Mutating an antibody Fv against a bacterial cupin domain protein

The target was a cupin domain-containing protein from bacteria.

Target sequence: MKKNANLYDPSSASLSEEVTETLYVDEWVRIERIISTGQASPEGFWYDQKENEWVCVLEGQGAIQWEDGSTKVLDRGEWVLIPAHVRHRVLSTSATPPCIWLAFFWKC

Starting antibody Fv, numbered sequentially along each chain: VH: QVQLQQWGAGLLKPSETLSLTCAVYGGPFSGYYLSWIRQPPGKGLEWIGEINSSGRTNYNPSLKSRVTMSVDTSKNQFSLKVSSVTAADTAVYFCARVYILLQAMDVWGKGTTVTVSS VL: QSVLTQPPSASGTPGQRVSISCSGSSSNIGYSKVWWYQQLPGTAPKLLIFHNNLRPSGVPDRFSGSKSGTSASLAISGLRSEDEADYYCAAELASTGDVVFGTGTKVTVL

Predicted structure:
């Protein structure tokens, strides 16, 4: 386990592309930090993942769109639960400040 | 420790149906998918598709019209059928467990050689 | 049809570093994590790297992975004779979850 790790430290982030880091994984849970700098899902792109996901925005703003067209804009401290196989996409992310996501994944 | 055993007919004639079975031992299967992968002689790996314990499937589009996967949850057994085989279906067929949280095929069967005669 | 392109072969002497490239597209590596599988002669593949650069328990730290843009790389430092094998990268198609394997690289230890 990393000592003194800071979720707000973007030192590993690339300015040109989204960075996904697996912070922890075992048989029960996976924890990721995702740092976006304006990246979004391309048109026609939908996540259809096997895991349940709980995701929050730690800094910046991110927006999620569901297949029915509904959207949720997440500001700092806001979160959403995305059940397994619920199709969704990243509609937008802030670049200044970067959007920092914290995501928890677990099995159905 | 989870292990996969696989079996099925190894020699087929053109137009027959390939039928293979993979059994999961040594642990629960909940939270996992079972994938089938094939490898023609001297060639690379080709993903065929996957199935979970509830019967949810996802198939390689190039094979989808000929492929059927099924599960017998009482036996932890997973089946692959490929209809209308030709010589192009000659390969070693592997089953592999997909560990959902690693999103990876973490345990593989030993493979079954299937030969389709000309 | 999505294909991940790898060099057909790579070689080195014991103790050297060997790198294997894996080239894809925005529809696979660009939005997907990358996996690497090792296939020793006559055996089934074995998971070597997951999530771009993580090692499962039991994989030595001389194996390392990286991803940038639509490309990935596997590096083997301190090459050993037991590393002689075929290596496959893999990714998922983003919208379907279909698995796409690389063309494979045969590593020879000279």
């Amino acid at each position: 386990m990393k000592k003194n790790a800071n979720l707000y430290d973007p030192s590993s982030a690339s300015l040109s592309e989204e960075v996904t880091e697996t912070l922890y994984v075992d048989e029960w849970v996976r924890i990721e930090r995702i740092i976006s700098t304006g990246q979004a899902s391309p048109e026609g792109f939908w996540y259809d993942q096997k895991e349940n996901e709980w995701v929050c925005v730690l800094e910046g703003q991110g927006a999620i769109q569901w297949e029915d067209g509904s959207t949720k804009v997440l500001d700092r401290g806001e979160w959403v639960l995305i059940p397994a196989h619920v199709r969704h996409r990243v509609l937008s992310t802030s670049a200044t400040p970067p959007c920092i996501w914290l995501a928890f994944f677990w099995k159905c | 420790q989870v292990q996969l055993q696989q079996w099925g007919a190894g020699l087929l004639k053109p137009s027959e149906t390939l039928s293979l079975t993979c059994a999961v031992y040594g642990g629960p299967f909940s939270g996992y998918y079972l994938s089938w992968i094939r490898q023609p002689p001297g060639k690379g790996l080709e993903w065929i598709g996957e199935i979970n314990s509830s019967g949810r499937t996802n198939y390689n589009p190039s094979l989808k019209s000929r492929v059927t996967m099924s599960v017998d949850t009482s036996k932890n057994q997973f089946s692959l059928k490929v209809s209308s085989v030709t010589a192009a279906d000659t390969a070693v067929y592997f089953c592999a467990r997909v560990y959902i949280l690693l999103q990876a095929m973490d345990v593989w069967g030993k493979g079954t050689t299937v030969t389709v005669s000309s | 049809q999505s294909v991940l392109t790898q060099p057909p072969s790579a070689s080195g002497t014991p103790g050297q570093r060997v790198s294997i490239s894996c080239s894809g597209s925005s529809s696979n590596i660009g939005y997907s994590k990358v996996w690497w599988y090792q296939q020793l002669p006559g055996t089934a593949p074995k998971l070597l790297i997951f999530h771009n650069n993580l090692r499962p328990s039991g994989v030595p730290d001389r194996f390392s992975g990286s991803k940038s843009g639509t490309s990935a790389s596997l590096a083997i430092s301190g090459l050993r004779s037991e590393d002689e094998a075929d290596y496959y990268c893999a990714a998922e198609l983003a919208s379907t979850g279909d698995v796409v394997f690389g063309t494979g690289t045969k590593v020879t230890v000279l």

Every structure and outcome here reflects a computed prediction of the interface, not a laboratory measurement.

Round 1 made the light-chain mutation G97L in CDR-L3, which was predicted to be harmless. Gly97 had no steady contact with the target, and the leucine only grazed the target's Asp48 and Lys50. Those charged residues probably offered little to a hydrophobic side chain. The starting design remained the template, the best design so far and the basis for the next mutation.

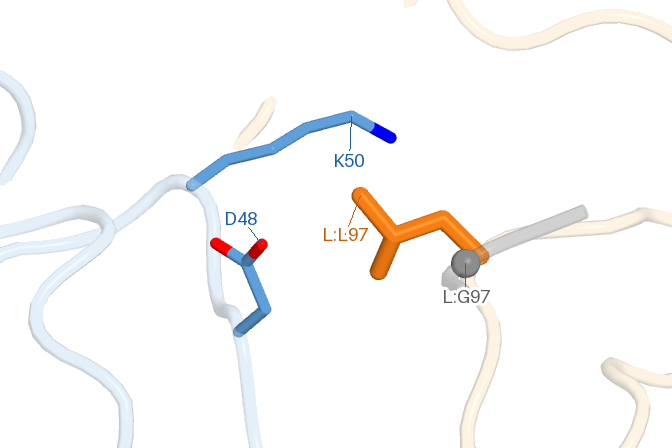
Light-chain G97L is shown with the old residue in gray, the new one in orange and the target's Asp48 and Lys50 in blue. Throughout, dashed lines are the polar contacts of just the one model drawn; a bond that most other predictions lack is treated as absent in the text.

Round 2 tried light-chain S95P in the same loop, and the prediction was essentially unchanged. Ser95 had brushed the target's Trp46 and Arg87, whereas the proline rested against its Phe45. Elsewhere, heavy-chain Leu101 lost contact with target Lys107, so gain and loss may have cancelled. The mutation was not kept.

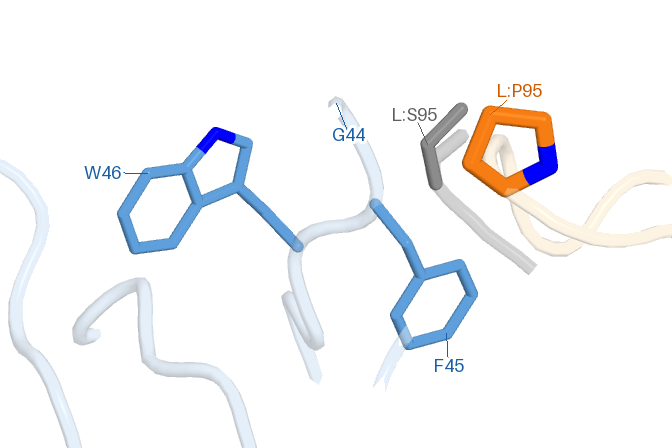
Light-chain S95P is shown with target Gly44, Phe45 and Trp46.

Round 3 combined heavy-chain L101H in CDR-H3 with light-chain S95K, a pair predicted to be very harmful. Leu101 had nestled among the target's Trp28, Val29, Phe105, Trp106 and Lys107, with a backbone hydrogen bond to its Arg30. The variant could not be placed reliably on the target. A polar histidine would plausibly suit that largely hydrophobic patch poorly, but the lysine may have shared the blame. Both were discarded.

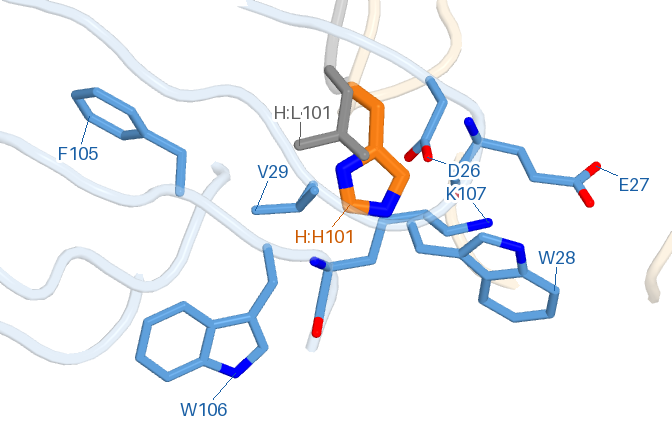
Heavy-chain L101H is laid onto the template's pose beside target residues including Trp28, Val29, Phe105 and Trp106.

In round 4, heavy-chain S30T in CDR-H1 was predicted to be harmless. The serine had only just reached target Lys107, and the threonine made no lasting contact, suggesting that little depended on this peripheral position. The template stayed as it was.

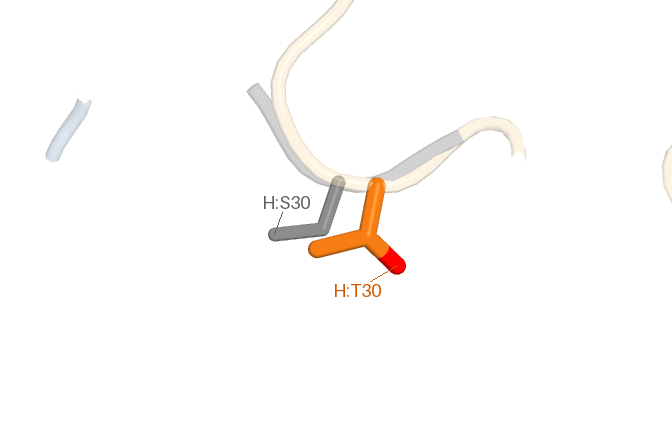
Heavy-chain S30T is shown with no target residue close enough to draw.

Round 5 introduced heavy-chain Q103D in CDR-H3, and the predicted effect was severely harmful. Gln103 had formed hydrogen bonds with the target's Arg30 and Glu51, while the aspartate variant had no dependable modelled placement. Glutamine is neutral and can both donate and accept hydrogen bonds. Aspartate lacks the donor and carries a negative charge that Glu51 probably repelled. Gln103 was retained.

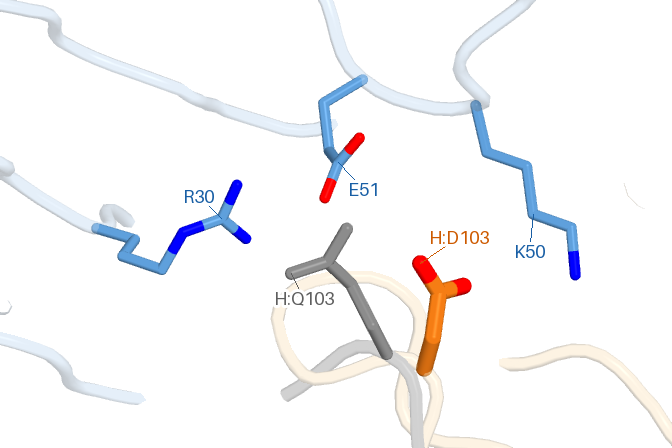
Heavy-chain Q103D is shown with target Arg30, Lys50 and Glu51.

Round 6 tested light-chain N28D in CDR-L1, which was predicted to be helpful. Asn28 had no stable contact and the aspartate merely skimmed target Phe45, which hardly explained the gain. The larger changes lay elsewhere in the light chain: Ser68 gained a hydrogen bond to target Glu17, Glu92 formed a salt bridge with target Lys50, and Ala94 shifted from target Phe45 to Tyr47. The mutation may therefore have acted indirectly, by adjusting how the loops sat. This variant became the template.

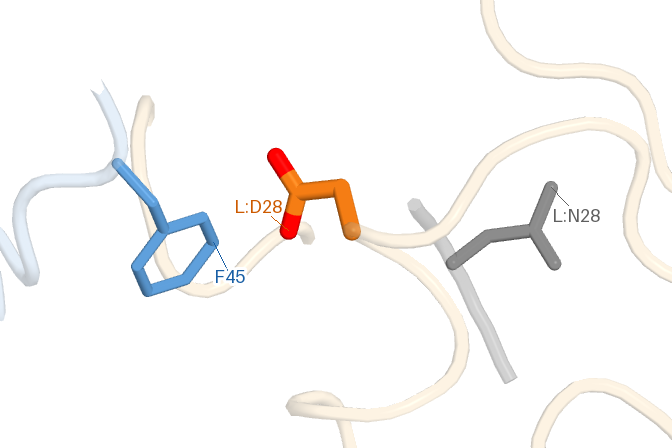
Light-chain N28D is shown with target Phe45.

Round 7 paired heavy-chain L101F with light-chain S95N, and together they were predicted to be harmful. Light-chain residue 95 lay against target Phe45 as either serine or asparagine. The new phenylalanine kept the target's Trp28, Trp106 and Lys107 as neighbours and reached its Glu27 and Glu51, but lost Val29, Phe105 and the backbone hydrogen bond to Arg30. The contacts cast suspicion on the bulkier ring, though this round alone could not separate the mutations. Neither was kept.

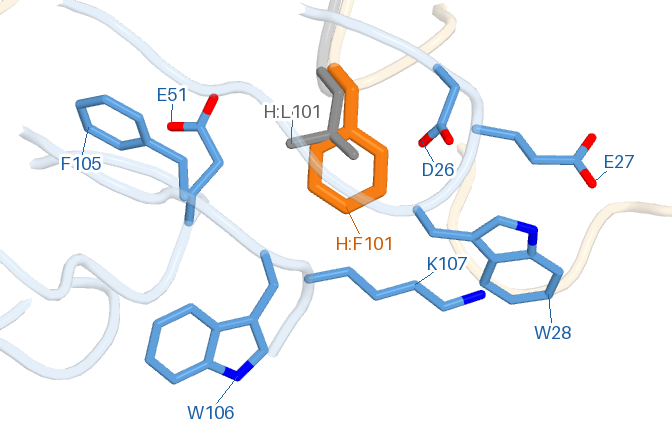
Heavy-chain L101F is shown with target residues including Glu27, Trp28, Glu51, Trp106 and Lys107.

Round 8 changed two adjacent CDR-H3 residues with heavy-chain I100Y and L101P, which were predicted to be strongly harmful. Ile100 had leaned on the target's Lys50 and Glu51. The tyrosine hydrogen-bonded to Glu51 and reached into Leu101's former site, contacting target Trp106 and Lys107 and bonding to the backbone of Phe105 and Trp106. The proline, which has no backbone NH to donate, lost the bond to target Arg30 and lay against the acidic Asp26 and Glu27. Hydrogen bonds from heavy-chain Tyr99 to target Asp26 and from light-chain His51 to target Thr22 also disappeared. The new contacts apparently could not compensate for a rearranged loop, and the template was unchanged.

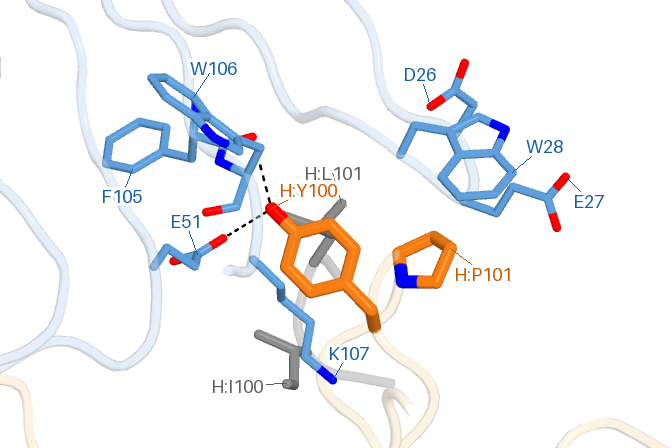
Heavy-chain I100Y and L101P are shown with target residues including Asp26, Glu27, Glu51, Phe105 and Trp106.

In round 9, heavy-chain Q103S came out as harmless in the prediction. In the current template, Gln103 touched the target's Arg30 and Glu51 only lightly, and the serine kept a faint contact with Glu51. Tolerance of a small neutral residue suggested that the trouble in round 5 came from aspartate's charge more than from losing glutamine. The serine was not carried forward.

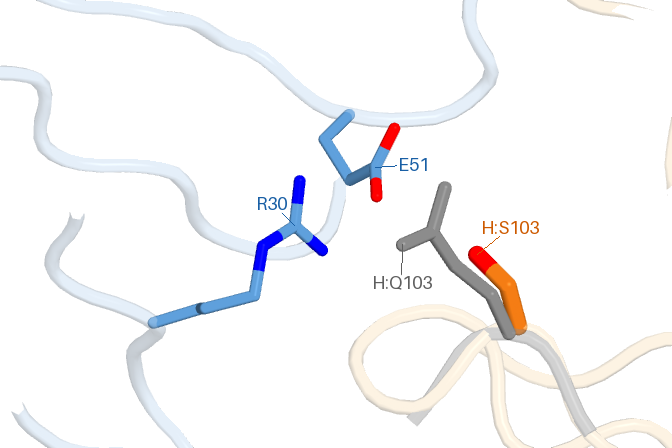
Heavy-chain Q103S is shown with target Arg30 and Glu51.

Round 10 made heavy-chain L101F alone, and it was predicted to be harmful. The ring contacted the target's Glu27, Trp28, Val29, Arg30, Glu51, Trp106 and Lys107, but again lacked leucine's contact with Phe105 and its backbone hydrogen bond to Arg30. Light-chain His51 also came away from target Arg30. L101F was thus enough to cause a setback without S95N, probably because a broad, flat ring could not settle where the branched leucine did. Leu101 stayed.

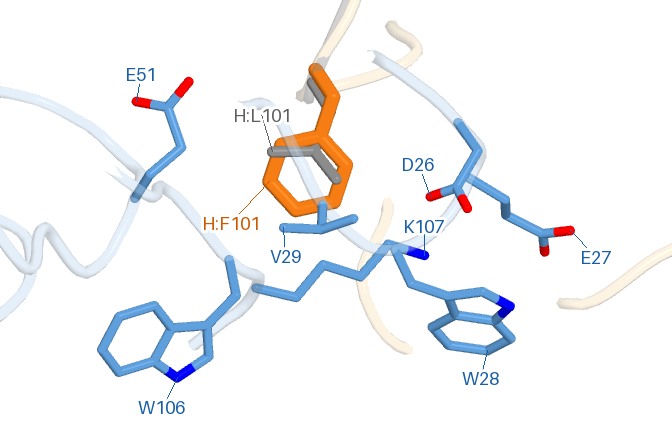
Heavy-chain L101F is shown with target residues including Glu27, Trp28, Val29, Glu51 and Trp106.

Round 11 tried heavy-chain S30N, with no appreciable predicted effect. Asparagine, like serine, sat at the limit of contact with target Lys107. As in round 4, one small polar residue seemed as good as another here, and the template was retained.

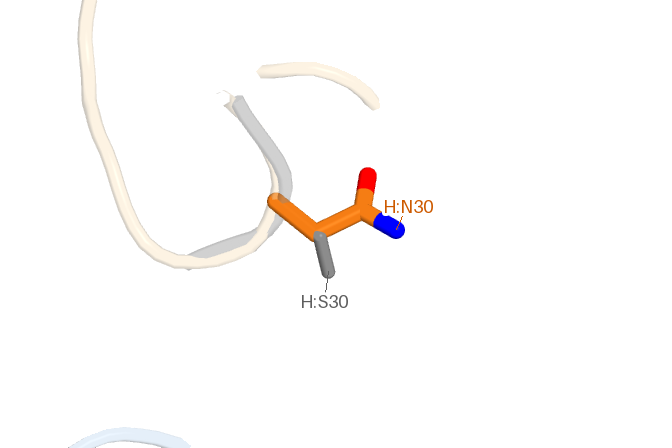
Heavy-chain S30N is shown without target residues, as none lies near enough.

In round 12, heavy-chain Y32F in CDR-H1 was predicted to be harmless. The tyrosine had made glancing contacts with the target's Glu27 and Lys107, and the phenylalanine made no steady ones. The hydroxyl apparently contributed little in this template, but removing it brought no advantage, so Tyr32 remained.

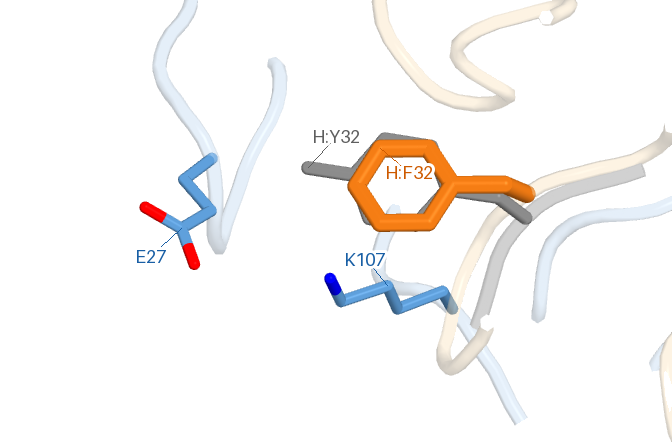
Heavy-chain Y32F is shown with target Glu27 and Lys107.

Round 13 introduced heavy-chain Y99N in CDR-H3, and the prediction marked it as helpful. Tyr99 had lain against target Glu27 and hydrogen-bonded to the backbone of Asp26 and Glu27. The asparagine had no persistent target contact, while heavy-chain Leu101 gained one with Glu27. These contacts did not readily explain the improvement, although a smaller residue may have let the loop settle more comfortably. Y99N joined light-chain N28D in the template.

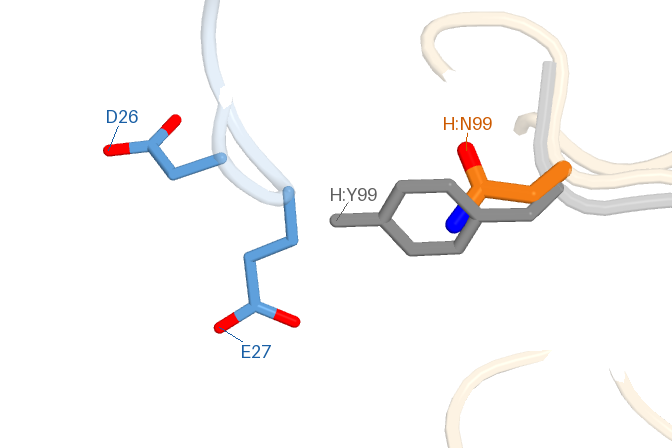
Heavy-chain Y99N is shown with target Asp26 and Glu27.

Round 14 combined heavy-chain I100L with light-chain Y31G in CDR-L1, and the pair was predicted to be very harmful. Tyr31 had covered the target's Pro42, Phe45 and Tyr47, and glycine left no steady contact there. Leu100 still met target Lys50, but exchanged Glu51 for Lys107 and made a backbone hydrogen bond to Arg30. Heavy-chain Leu101 lost target Phe105 and Trp106, and light-chain Glu92 lost its salt bridge. Gains elsewhere, including a salt bridge from heavy-chain Arg56 to target Asp48, did not make up the difference. Poorer packing on two aromatic patches was a likely cause, but neither mutation was tested alone. Both were dropped.

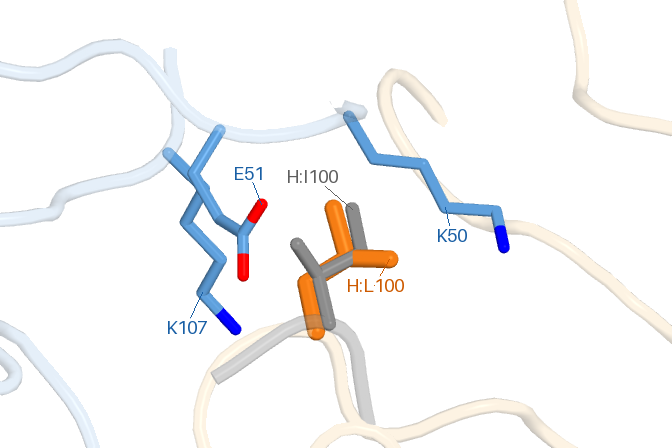
Heavy-chain I100L is shown with target Lys50, Glu51 and Lys107.

Round 15 made two light-chain mutations, G30R in CDR-L1 and H51L in CDR-L2, which together were predicted to be helpful. Where Gly30 had made no steady contact, the arginine lay along target Glu17 and formed a salt bridge with it. Leu51 preserved the histidine's contact with target Arg30 and added the hydrophobic Val25, both on the target's strands. Heavy-chain Gln103 regained its hydrogen bond to target Glu51, while light-chain Gly69 lost its backbone bond to Glu17. Charge pairing and added nonpolar contact were both plausible benefits, so neither mutation could take sole credit. Both were kept.

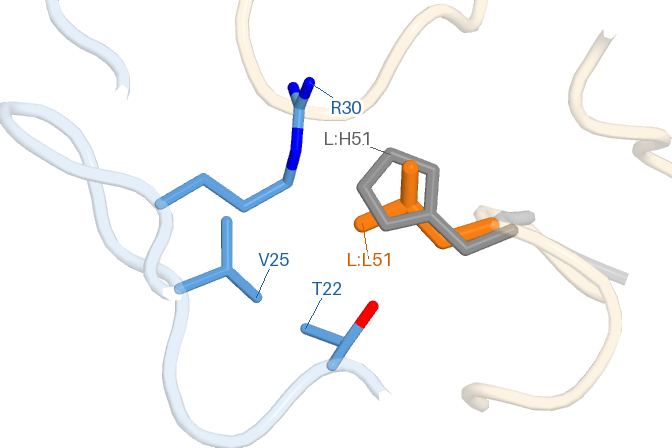
Light-chain H51L is shown with target Thr22, Val25 and Arg30.

The best design overall carried heavy-chain Y99N and light-chain N28D, G30R and H51L. It was predicted to be far better than the start, and its interface was modelled with confidence.

Final sequence: VH: QVQLQQWGAGLLKPSETLSLTCAVYGGPFSGYYLSWIRQPPGKGLEWIGEINSSGRTNYNPSLKSRVTMSVDTSKNQFSLKVSSVTAADTAVYFCARVNILLQAMDVWGKGTTVTVSS VL: QSVLTQPPSASGTPGQRVSISCSGSSSDIRYSKVWWYQQLPGTAPKLLIFLNNLRPSGVPDRFSGSKSGTSASLAISGLRSEDEADYYCAAELASTGDVVFGTGTKVTVL

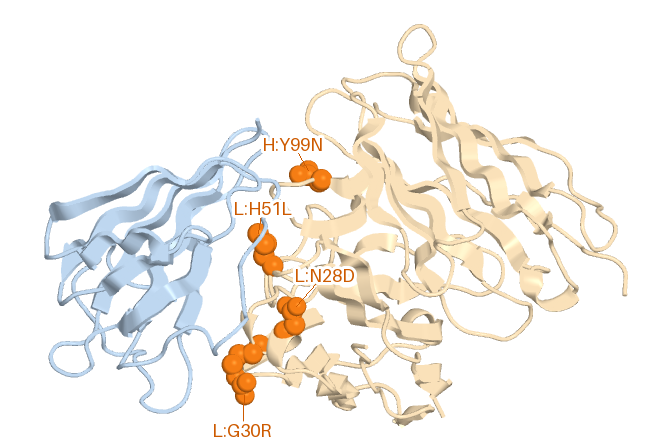
The final complex is shown with the target in pale blue, the antibody in pale orange and the side chains that differ from the start as orange spheres.

Against this target, the predictions favored leucine at heavy-chain position 101, fitted against the target's Trp28, Val29, Phe105 and Trp106 with its backbone bonded to Arg30. They also favored keeping heavy-chain Ile100 beside it and the aromatic light-chain Tyr31 over the target's Pro42, Phe45 and Tyr47, although these two were changed only in double mutants. Around that core, the preferred design placed light-chain Leu51 and heavy-chain Leu102 on target Val25 and matched opposite charges: light-chain Arg30 with target Glu17, light-chain Lys33 with target Glu32, and both heavy-chain Glu50 and light-chain Glu92 with target Lys50. Heavy-chain Asn99 and light-chain Asp28 were preferred despite little direct contact, and heavy-chain position 103 suited a neutral polar side chain. The predictions argued against a negative charge at 103, a bulky ring at 101, and combinations that put histidine or proline at 101 or stripped the side chain from light-chain Tyr31.